The target is a type II toxin-antitoxin system RelE/ParE family toxin from Phaeodactylibacter.

Target sequence: MVKKYKVRITPKARQDLSQIVQYLRRSESNTVATNVKRGIMEAIGRLETYPESHEAFKEISTEQVVFRRMLKWEYKIVYTVDKEELVVLVVKIYHSHQRQEEIIDELKS

Starting antibody Fv, numbered sequentially along each chain: VH: EVQLQQSGAELVRPGASVKLSCTASGFISTNDFFHWVKQRPEQGLEWIGRIKPANGKTRYAPKFQDKATITADTSSNTAYLQLSSLTSEDTAVYYCTRLIITIPLLEVYWGQGTTLTVSS VL: DIQMTQTTSSLSASLGDRVTISCRASQDIENELNWYQQKPDGTVKLLIYYTSKLRSGVPSRFSGSGSGTDYSLTISNLEQEDIATYFCQQDYDFPYTFGGGTKVEIK

Co-folded model of the target and the binder:
Amino acid sequence: MVKKYKVRITPKARQDLSQIVQYLRRSESNTVATNVKRGIMEAIGRLETYPESHEAFKEISTEQVVFRRMLKWEYKIVYTVDKEELVVLVVKIYHSHQRQEEIIDELKS
Amino acid sequence: EVQLQQSGAELVRPGASVKLSCTASGFISTNDFFHWVKQRPEQGLEWIGRIKPANGKTRYAPKFQDKATITADTSSNTAYLQLSSLTSEDTAVYYCTRLIITIPLLEVYWGQGTTLTVSS
Amino acid sequence: DIQMTQTTSSLSASLGDRVTISCRASQDIENELNWYQQKPDGTVKLLIYYTSKLRSGVPSRFSGSGSGTDYSLTISNLEQEDIATYFCQQDYDFPYTFGGGTKVEIK
Repeated sequence: MVKKYKVRITPKARQDLSQIVQYLRRSESNTVATNVKRGIMEAIGRLETYPESHEAFKEISTEQVVFRRMLKWEYKIVYTVDKEELVVLVVKIYHSHQRQEEIIDELKS
Repeated sequence: EVQLQQSGAELVRPGASVKLSCTASGFISTNDFFHWVKQRPEQGLEWIGRIKPANGKTRYAPKFQDKATITADTSSNTAYLQLSSLTSEDTAVYYCTRLIITIPLLEVYWGQGTTLTVSS
Repeated sequence: DIQMTQTTSSLSASLGDRVTISCRASQDIENELNWYQQKPDGTVKLLIYYTSKLRSGVPSRFSGSGSGTDYSLTISNLEQEDIATYFCQQDYDFPYTFGGGTKVEIK
């Protein structure tokens, strides 16, 4: 049987999504912002199964904590998997055009 | 620092057309928007529409869709508002604004306004 | 269109007073609410964006609050330079719309 994980989103990652939505409303439209929010949340929800199938984010991972990164459109979703507790924790959501060095620095702190 | 300089006051007759301009100076990106806003005495502010200079995409408020045409010239950092079939209802001060969207910040710069008077 | 309503069109207050200006949207705008100041000479400046975020350089006596349909701007200690008309504006959905303005005067 496929293990089903509880997917959680940190306060910081929720703020990230809110900022993406604000940006899209101002730069595109409310319709675009709503569609992108829905797509990102659906992609996050799919992490309840096979959360380890996505690429490891080696730049910030340690022997103790493996970060993984999923792509949805131009957005990257960074999360960890706790296999003992069956929990996926989404820690960051960012646009591909953001500087990766800034994201890595933020996540390591 | 962004500064917006608008064209001078206009006095025009009903039925004519007019083209107002707004030139931005300072460091600006063609991916940032120009907006146009109408203000009549005692009427408050009305958003006319916007343009992204980089791709020329526009969006208009429905009430101005057949009245206004917004264009931009990226080489001169200038946006234009053309108003057609002028009536006394078009007598107003017209502002341009420049929106710079940098999360978490929003910067909005306003021009000085251009007075348009439509009179017979 | 989303209607923005400022029911108070004019108010008088004394220097040092706490002044609160209200703005109501005809639907939930999810905190996408900005405040502008228009001075008597016609100059317009952004004060607050996204309900409560203060633009750089705006005095800390200005604050914004609200959610859903109900929003407010507060001036905690009115100064002479705050004589102006204050407009709320939603940037939630097209067309963007403004409140009718609230003129603040000194008694």

All structures and binding outcomes here are computed predictions, not measurements.

## Round 1: Heavy-chain I101

The change I101->P in heavy-chain CDR-H3 lowers predicted affinity relative to the starting design. The isoleucine rests against target Y23, R26 and S27, all in a helix. Proline has a shorter reach and restricts the backbone, either of which might disturb this fit, but the variant cannot be placed reliably on the target. The starting design remains the current lead.

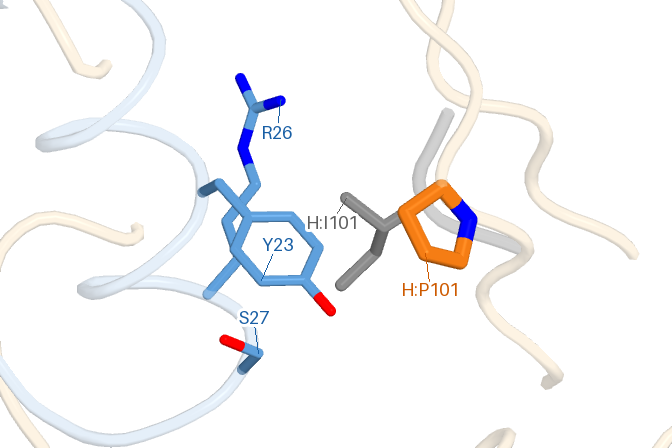
Heavy-chain I101->P is overlaid on the earlier pose, with the old side chain in gray, the new one in orange, and target Y23, R26 and S27 in blue. These views use one predicted model apiece and draw its polar contacts as dashes; the text counts only contacts that most of the models share.

## Round 2: Heavy-chain F33 and I103

With heavy-chain F33->W and I103->T together, predicted affinity is much lower. In the current lead, F33 of CDR-H1 touches target S27, while I103 of CDR-H3 lies against target Q19 and Y23. Tryptophan needs more room and threonine offers less nonpolar surface. The new contacts are uncertain, and either change could be responsible.

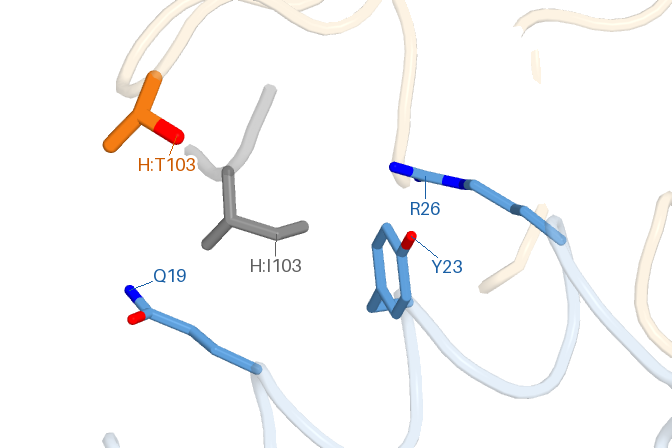
Heavy-chain I103->T is superimposed on the earlier pose beside target Q19, Y23 and R26.

## Round 3: Light-chain Y92

Predicted affinity falls sharply with light-chain Y92->H in CDR-L3. The tyrosine packs against target R25 and N30. No dependable binding geometry emerges for the variant, but histidine's smaller, more polar ring plausibly covers these two residues less well.

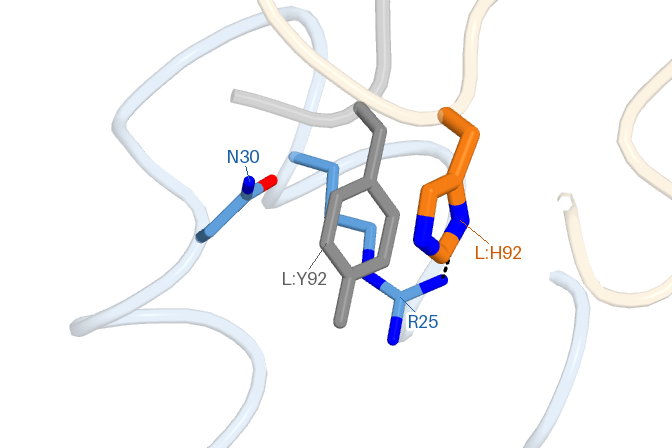
Light-chain Y92->H is shown with target R25 and N30.

## Round 4: Light-chain D93 and F94

Pairing light-chain D93->S with F94->N gives much lower predicted affinity. These CDR-L3 neighbors contact target N30 and S29, respectively. The changes remove a negative charge and an aromatic ring at once, and the resulting complex is too uncertain to show which loss matters.

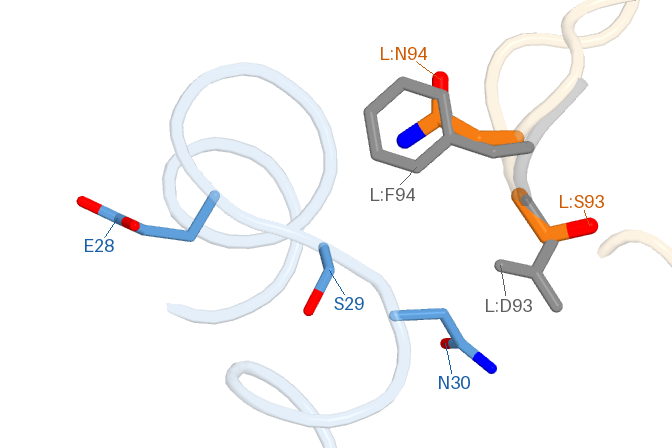
Light-chain D93->S and F94->N are laid onto the earlier pose near target E28, S29 and N30.

## Round 5: Heavy-chain I28 and light-chain E32

Combining heavy-chain I28->T with light-chain E32->Q gives much higher predicted affinity. Heavy-chain position 28, in CDR-H1, has no stable target contact before or after. Light-chain E32, in CDR-L1, packs against target R25 and forms salt bridges with R25 and R26. Glutamine gives up those bridges, but hydrogen-bonds to R25 and packs against both Q22 and R25. Elsewhere, heavy-chain I103 gains contact with target I20, and light-chain Y96 gains a hydrogen bond to the target R25 backbone.

Light-chain E30 and D91 already pair with the two arginines, so a neutral amide may fit here at a lower cost in shedding water than a third acid. The contacts point toward Q32, but neither change is tested alone. Both are carried forward in the current lead.

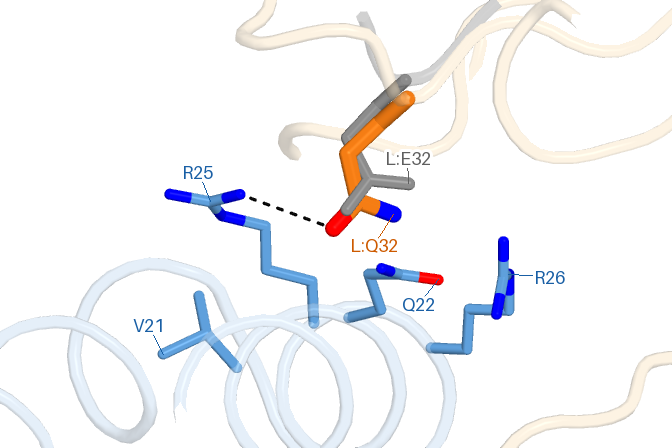
Light-chain E32->Q appears among target V21, Q22, R25 and R26.

## Round 6: Heavy-chain R50

Heavy-chain R50->F, in CDR-H2, leaves predicted affinity about the same. Arginine hydrogen-bonds to the backbone of target R26 and E28, whereas phenylalanine makes no lasting contact. Light-chain F94 also loses target S29, and light-chain Y96 loses its backbone hydrogen bond. A new salt bridge between heavy-chain K57 and target E28 may offset these losses. The current lead keeps R50.

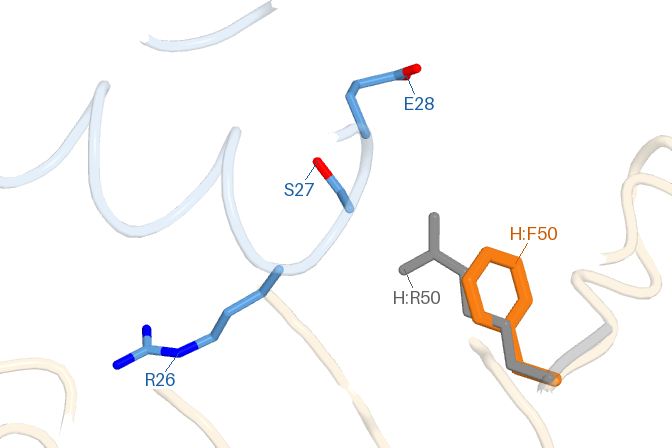
Heavy-chain R50->F is drawn with target R26, S27 and E28.

## Round 7: Light-chain Y92 and F94

Predicted affinity is far lower after light-chain Y92->F and F94->A. The first change keeps the ring that meets target R25 and N30 but deletes its hydroxyl; the second removes the ring that meets target S29. Without a reliable model of the complex, either the hydroxyl or the lost bulk could account for the drop.

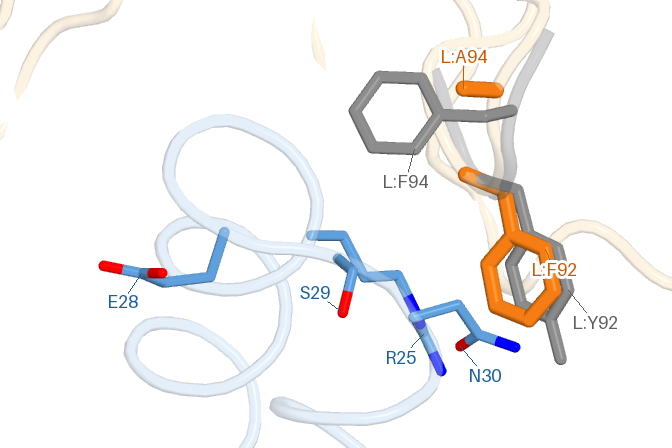
Light-chain Y92->F and F94->A are overlaid on the earlier pose with target R25, E28, S29 and N30.

## Round 8: Heavy-chain F33 and light-chain Y92

Heavy-chain F33->N together with light-chain Y92->W lowers predicted affinity greatly. A small amide replaces the aromatic surface next to target S27, and a larger ring replaces the tyrosine on target R25 and N30. Lost packing and crowding are both possible, although where the new side chains settle is unclear.

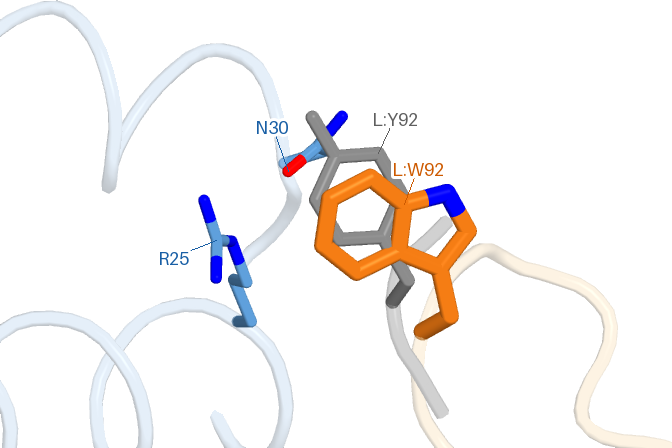
Light-chain Y92->W is shown beside target R25 and N30.

## Round 9: Light-chain Y92

On its own, light-chain Y92->S yields much lower predicted affinity. Serine retains a hydroxyl but has no ring to spread across target R25 and N30, and the variant has no well-defined pose. Histidine and serine both fare poorly as single changes, which suggests that tyrosine's size and shape matter here.

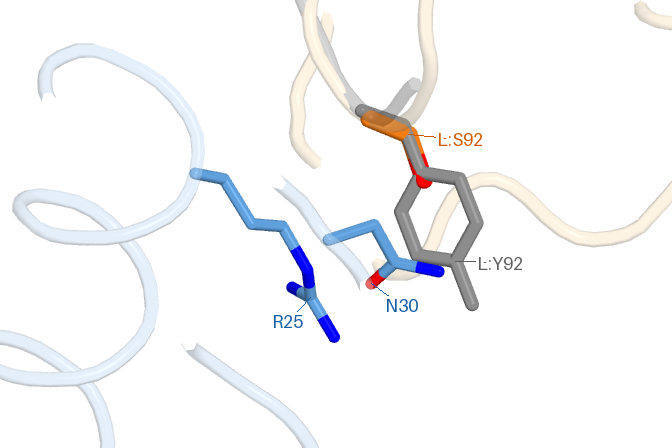
Light-chain Y92->S is superimposed on the earlier pose next to target R25 and N30.

## Round 10: Light-chain Y50

The CDR-L2 change light-chain Y50->E makes predicted affinity much lower. In the current lead, this tyrosine hydrogen-bonds to target S18 and leans on Q22. Glutamate's contacts are unresolved, but it probably cannot do both jobs. Arginines on the target helix do not make an acid suitable at every position facing it.

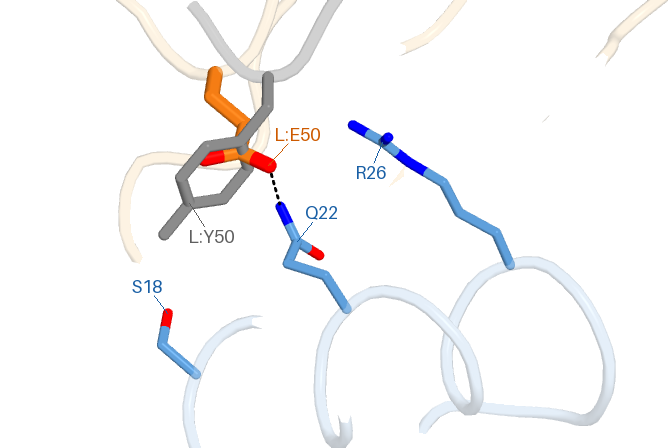
Light-chain Y50->E appears with target S18, Q22 and R26.

## Round 11: Heavy-chain I101 and light-chain Q32

When heavy-chain I101->D accompanies light-chain Q32->A, predicted affinity is lower. Aspartate still touches target Y23 and trades packing against R26 for a salt bridge. Alanine only grazes target Q22 and R25 and lacks glutamine's hydrogen bond. In addition, heavy-chain R50 loses its bond to the target E28 backbone, and light-chain D93 and F94 lose target N30 and S29. The added salt bridge apparently does not repay these losses, though the two changes cannot be judged separately.

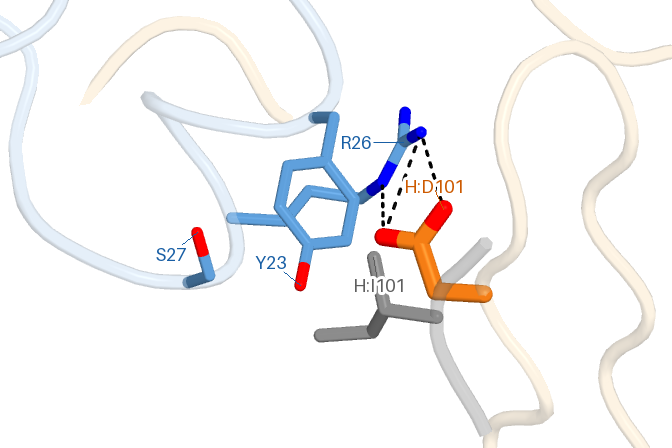
Heavy-chain I101->D is drawn with target Y23, R26 and S27.

## Round 12: Light-chain Q32

Light-chain Q32->Y brings a large fall in predicted affinity. Glutamine fits against target Q22 and R25 while hydrogen-bonding to the latter. A bulky, rigid ring may be unable to reproduce that arrangement, but the variant's placement is too doubtful to demonstrate a clash.

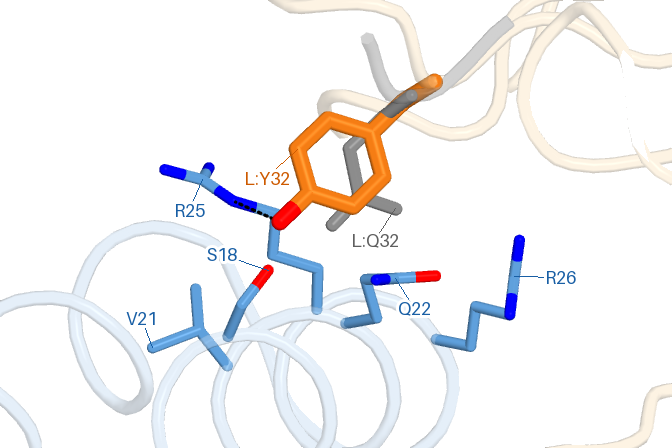
Light-chain Q32->Y is shown among target S18, V21, Q22, R25 and R26.

## Round 13: Heavy-chain F33 and light-chain Y50

With heavy-chain F33->I and light-chain Y50->L, predicted affinity is far lower. Branched aliphatic groups replace the flat rings facing target S27 and Q22, and leucine's side chain cannot hydrogen-bond to target S18. The new contacts are unknown, but hydrophobic character alone seems insufficient for at least one of these positions.

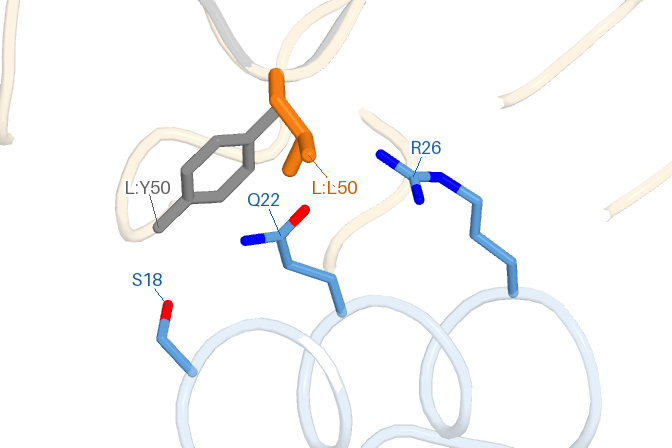
Light-chain Y50->L is laid onto the earlier pose beside target S18, Q22 and R26.

## Round 14: Heavy-chain P104

Predicted affinity is essentially unchanged by heavy-chain P104->E in CDR-H3. Proline touches target Q19, while glutamate finds no consistent partner, and neighboring heavy-chain I103 loses target I20. These two contacts therefore seem to contribute little. The current lead retains proline.

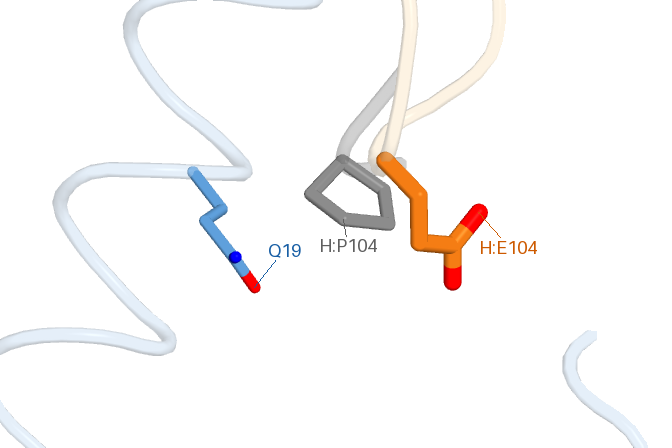
Heavy-chain P104->E appears next to target Q19.

## Round 15: Heavy-chain I101

Heavy-chain I101->F results in much lower predicted affinity. Isoleucine sits against target Y23 and R26 in the current lead. Phenylalanine is also nonpolar, so its larger, flatter shape is the likelier problem, although no trustworthy pose is available to confirm this.

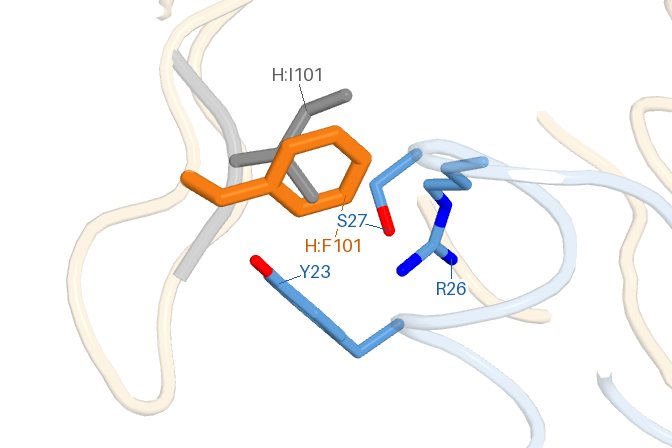
Heavy-chain I101->F is overlaid on the earlier pose with target Y23, R26 and S27.

## Round 16: Light-chain Y96

Light-chain Y96->W, in CDR-L3, results in higher predicted affinity. Tyrosine's hydrogen bond to the target R25 backbone gives way to tryptophan packing against target R26. Heavy-chain R59 also gains a hydrogen bond to the target E28 backbone, while light-chain F94 loses target S29. A broad, electron-rich indole is generally a good partner for arginine, which may explain the gain. W96 joins the current lead.

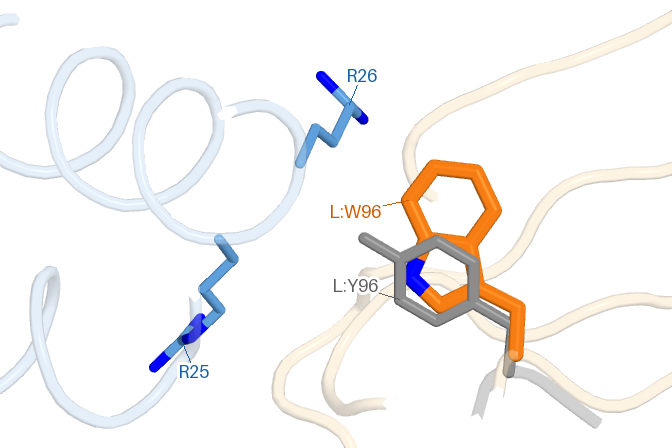
Light-chain Y96->W is drawn with target R25 and R26.

## Round 17: Heavy-chain I101

Tried again on the current lead, heavy-chain I101->P leaves predicted affinity about level. Proline keeps isoleucine's contacts with target Y23 and R26. Heavy-chain N31 gains a hydrogen bond to target Y23, while heavy-chain R59 loses its bond to the target E28 backbone. The same change is unfavorable in round 1, so its cost appears to depend on the rest of the binder. Isoleucine stays.

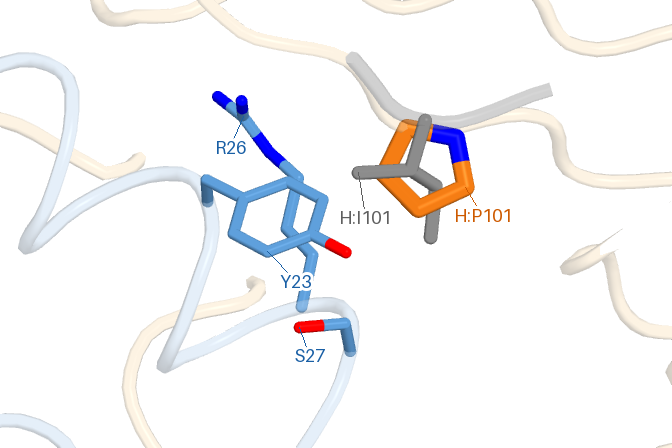
Heavy-chain I101->P is shown beside target Y23, R26 and S27.

## Round 18: Heavy-chain P104 and L106

The heavy-chain pair P104->I and L106->G lowers predicted affinity steeply. The original residues contact target Q19 and R26, respectively, and the variant has no clear binding arrangement. Glycine removes the side chain that covers R26 and may loosen CDR-H3. Since position 104 tolerates glutamate, the lost leucine is the stronger suspect, but its effect is not isolated.

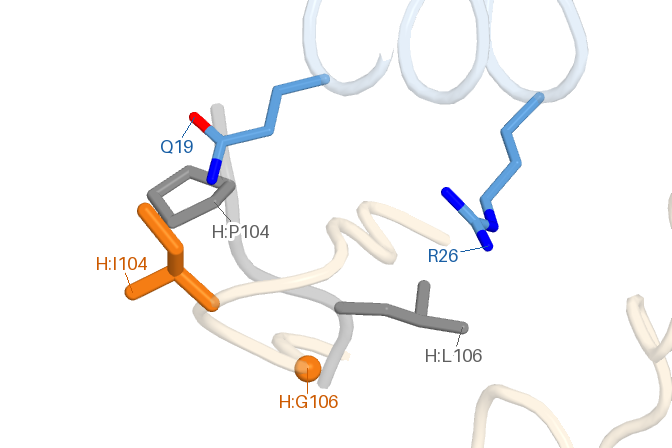
Heavy-chain P104->I and L106->G are superimposed on the earlier pose near target Q19 and R26.

## What the predictions favor

The best design comes from round 16 and carries heavy-chain I28->T with light-chain E32->Q and Y96->W. Its predicted affinity is much higher than that of the starting design, and its interface is modeled with moderate confidence.

Final sequence: VH: EVQLQQSGAELVRPGASVKLSCTASGFTSTNDFFHWVKQRPEQGLEWIGRIKPANGKTRYAPKFQDKATITADTSSNTAYLQLSSLTSEDTAVYYCTRLIITIPLLEVYWGQGTTLTVSS VL: DIQMTQTTSSLSASLGDRVTISCRASQDIENQLNWYQQKPDGTVKLLIYYTSKLRSGVPSRFSGSGSGTDYSLTISNLEQEDIATYFCQQDYDFPWTFGGGTKVEIK

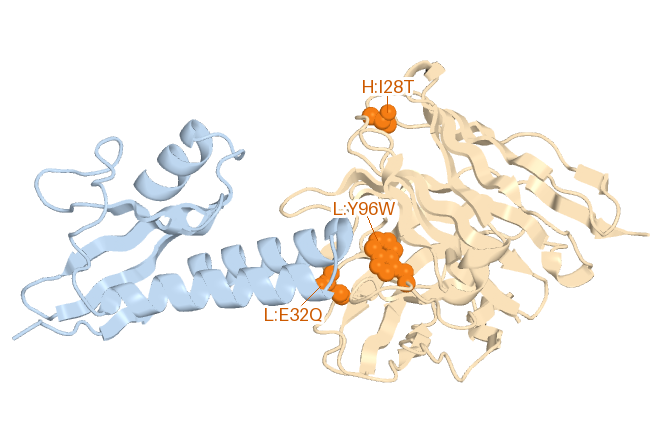
The whole final complex shows the target in pale blue, the binder in pale orange, and the side chains that differ from the start as orange spheres.

The predictions favor a binder that surrounds target R25 and R26 with a mixture of charge and packing. Acidic light-chain E30 and D91 supply the salt bridges, while light-chain position 32 does best among the designs tried with a neutral, hydrogen-bonding glutamine. Aromatic light-chain Y92 lies against R25, and light-chain W96 joins aliphatic heavy-chain I101 and L106 around R26. Along the helix, light-chain Y50 offers both a ring and a hydrogen bond, with nonpolar heavy-chain F33 and I103 adding packing, although those two are changed only in pairs.

Heavy-chain positions 50 and 104 each tolerate a very different residue without predicted gain. The predictions argue against smaller residues at light-chain 92, an acid at light-chain 50, and bulky rings at light-chain 32 or heavy-chain 101. Around the two arginines, they favor close-fitting neutral side chains over additional negative charge.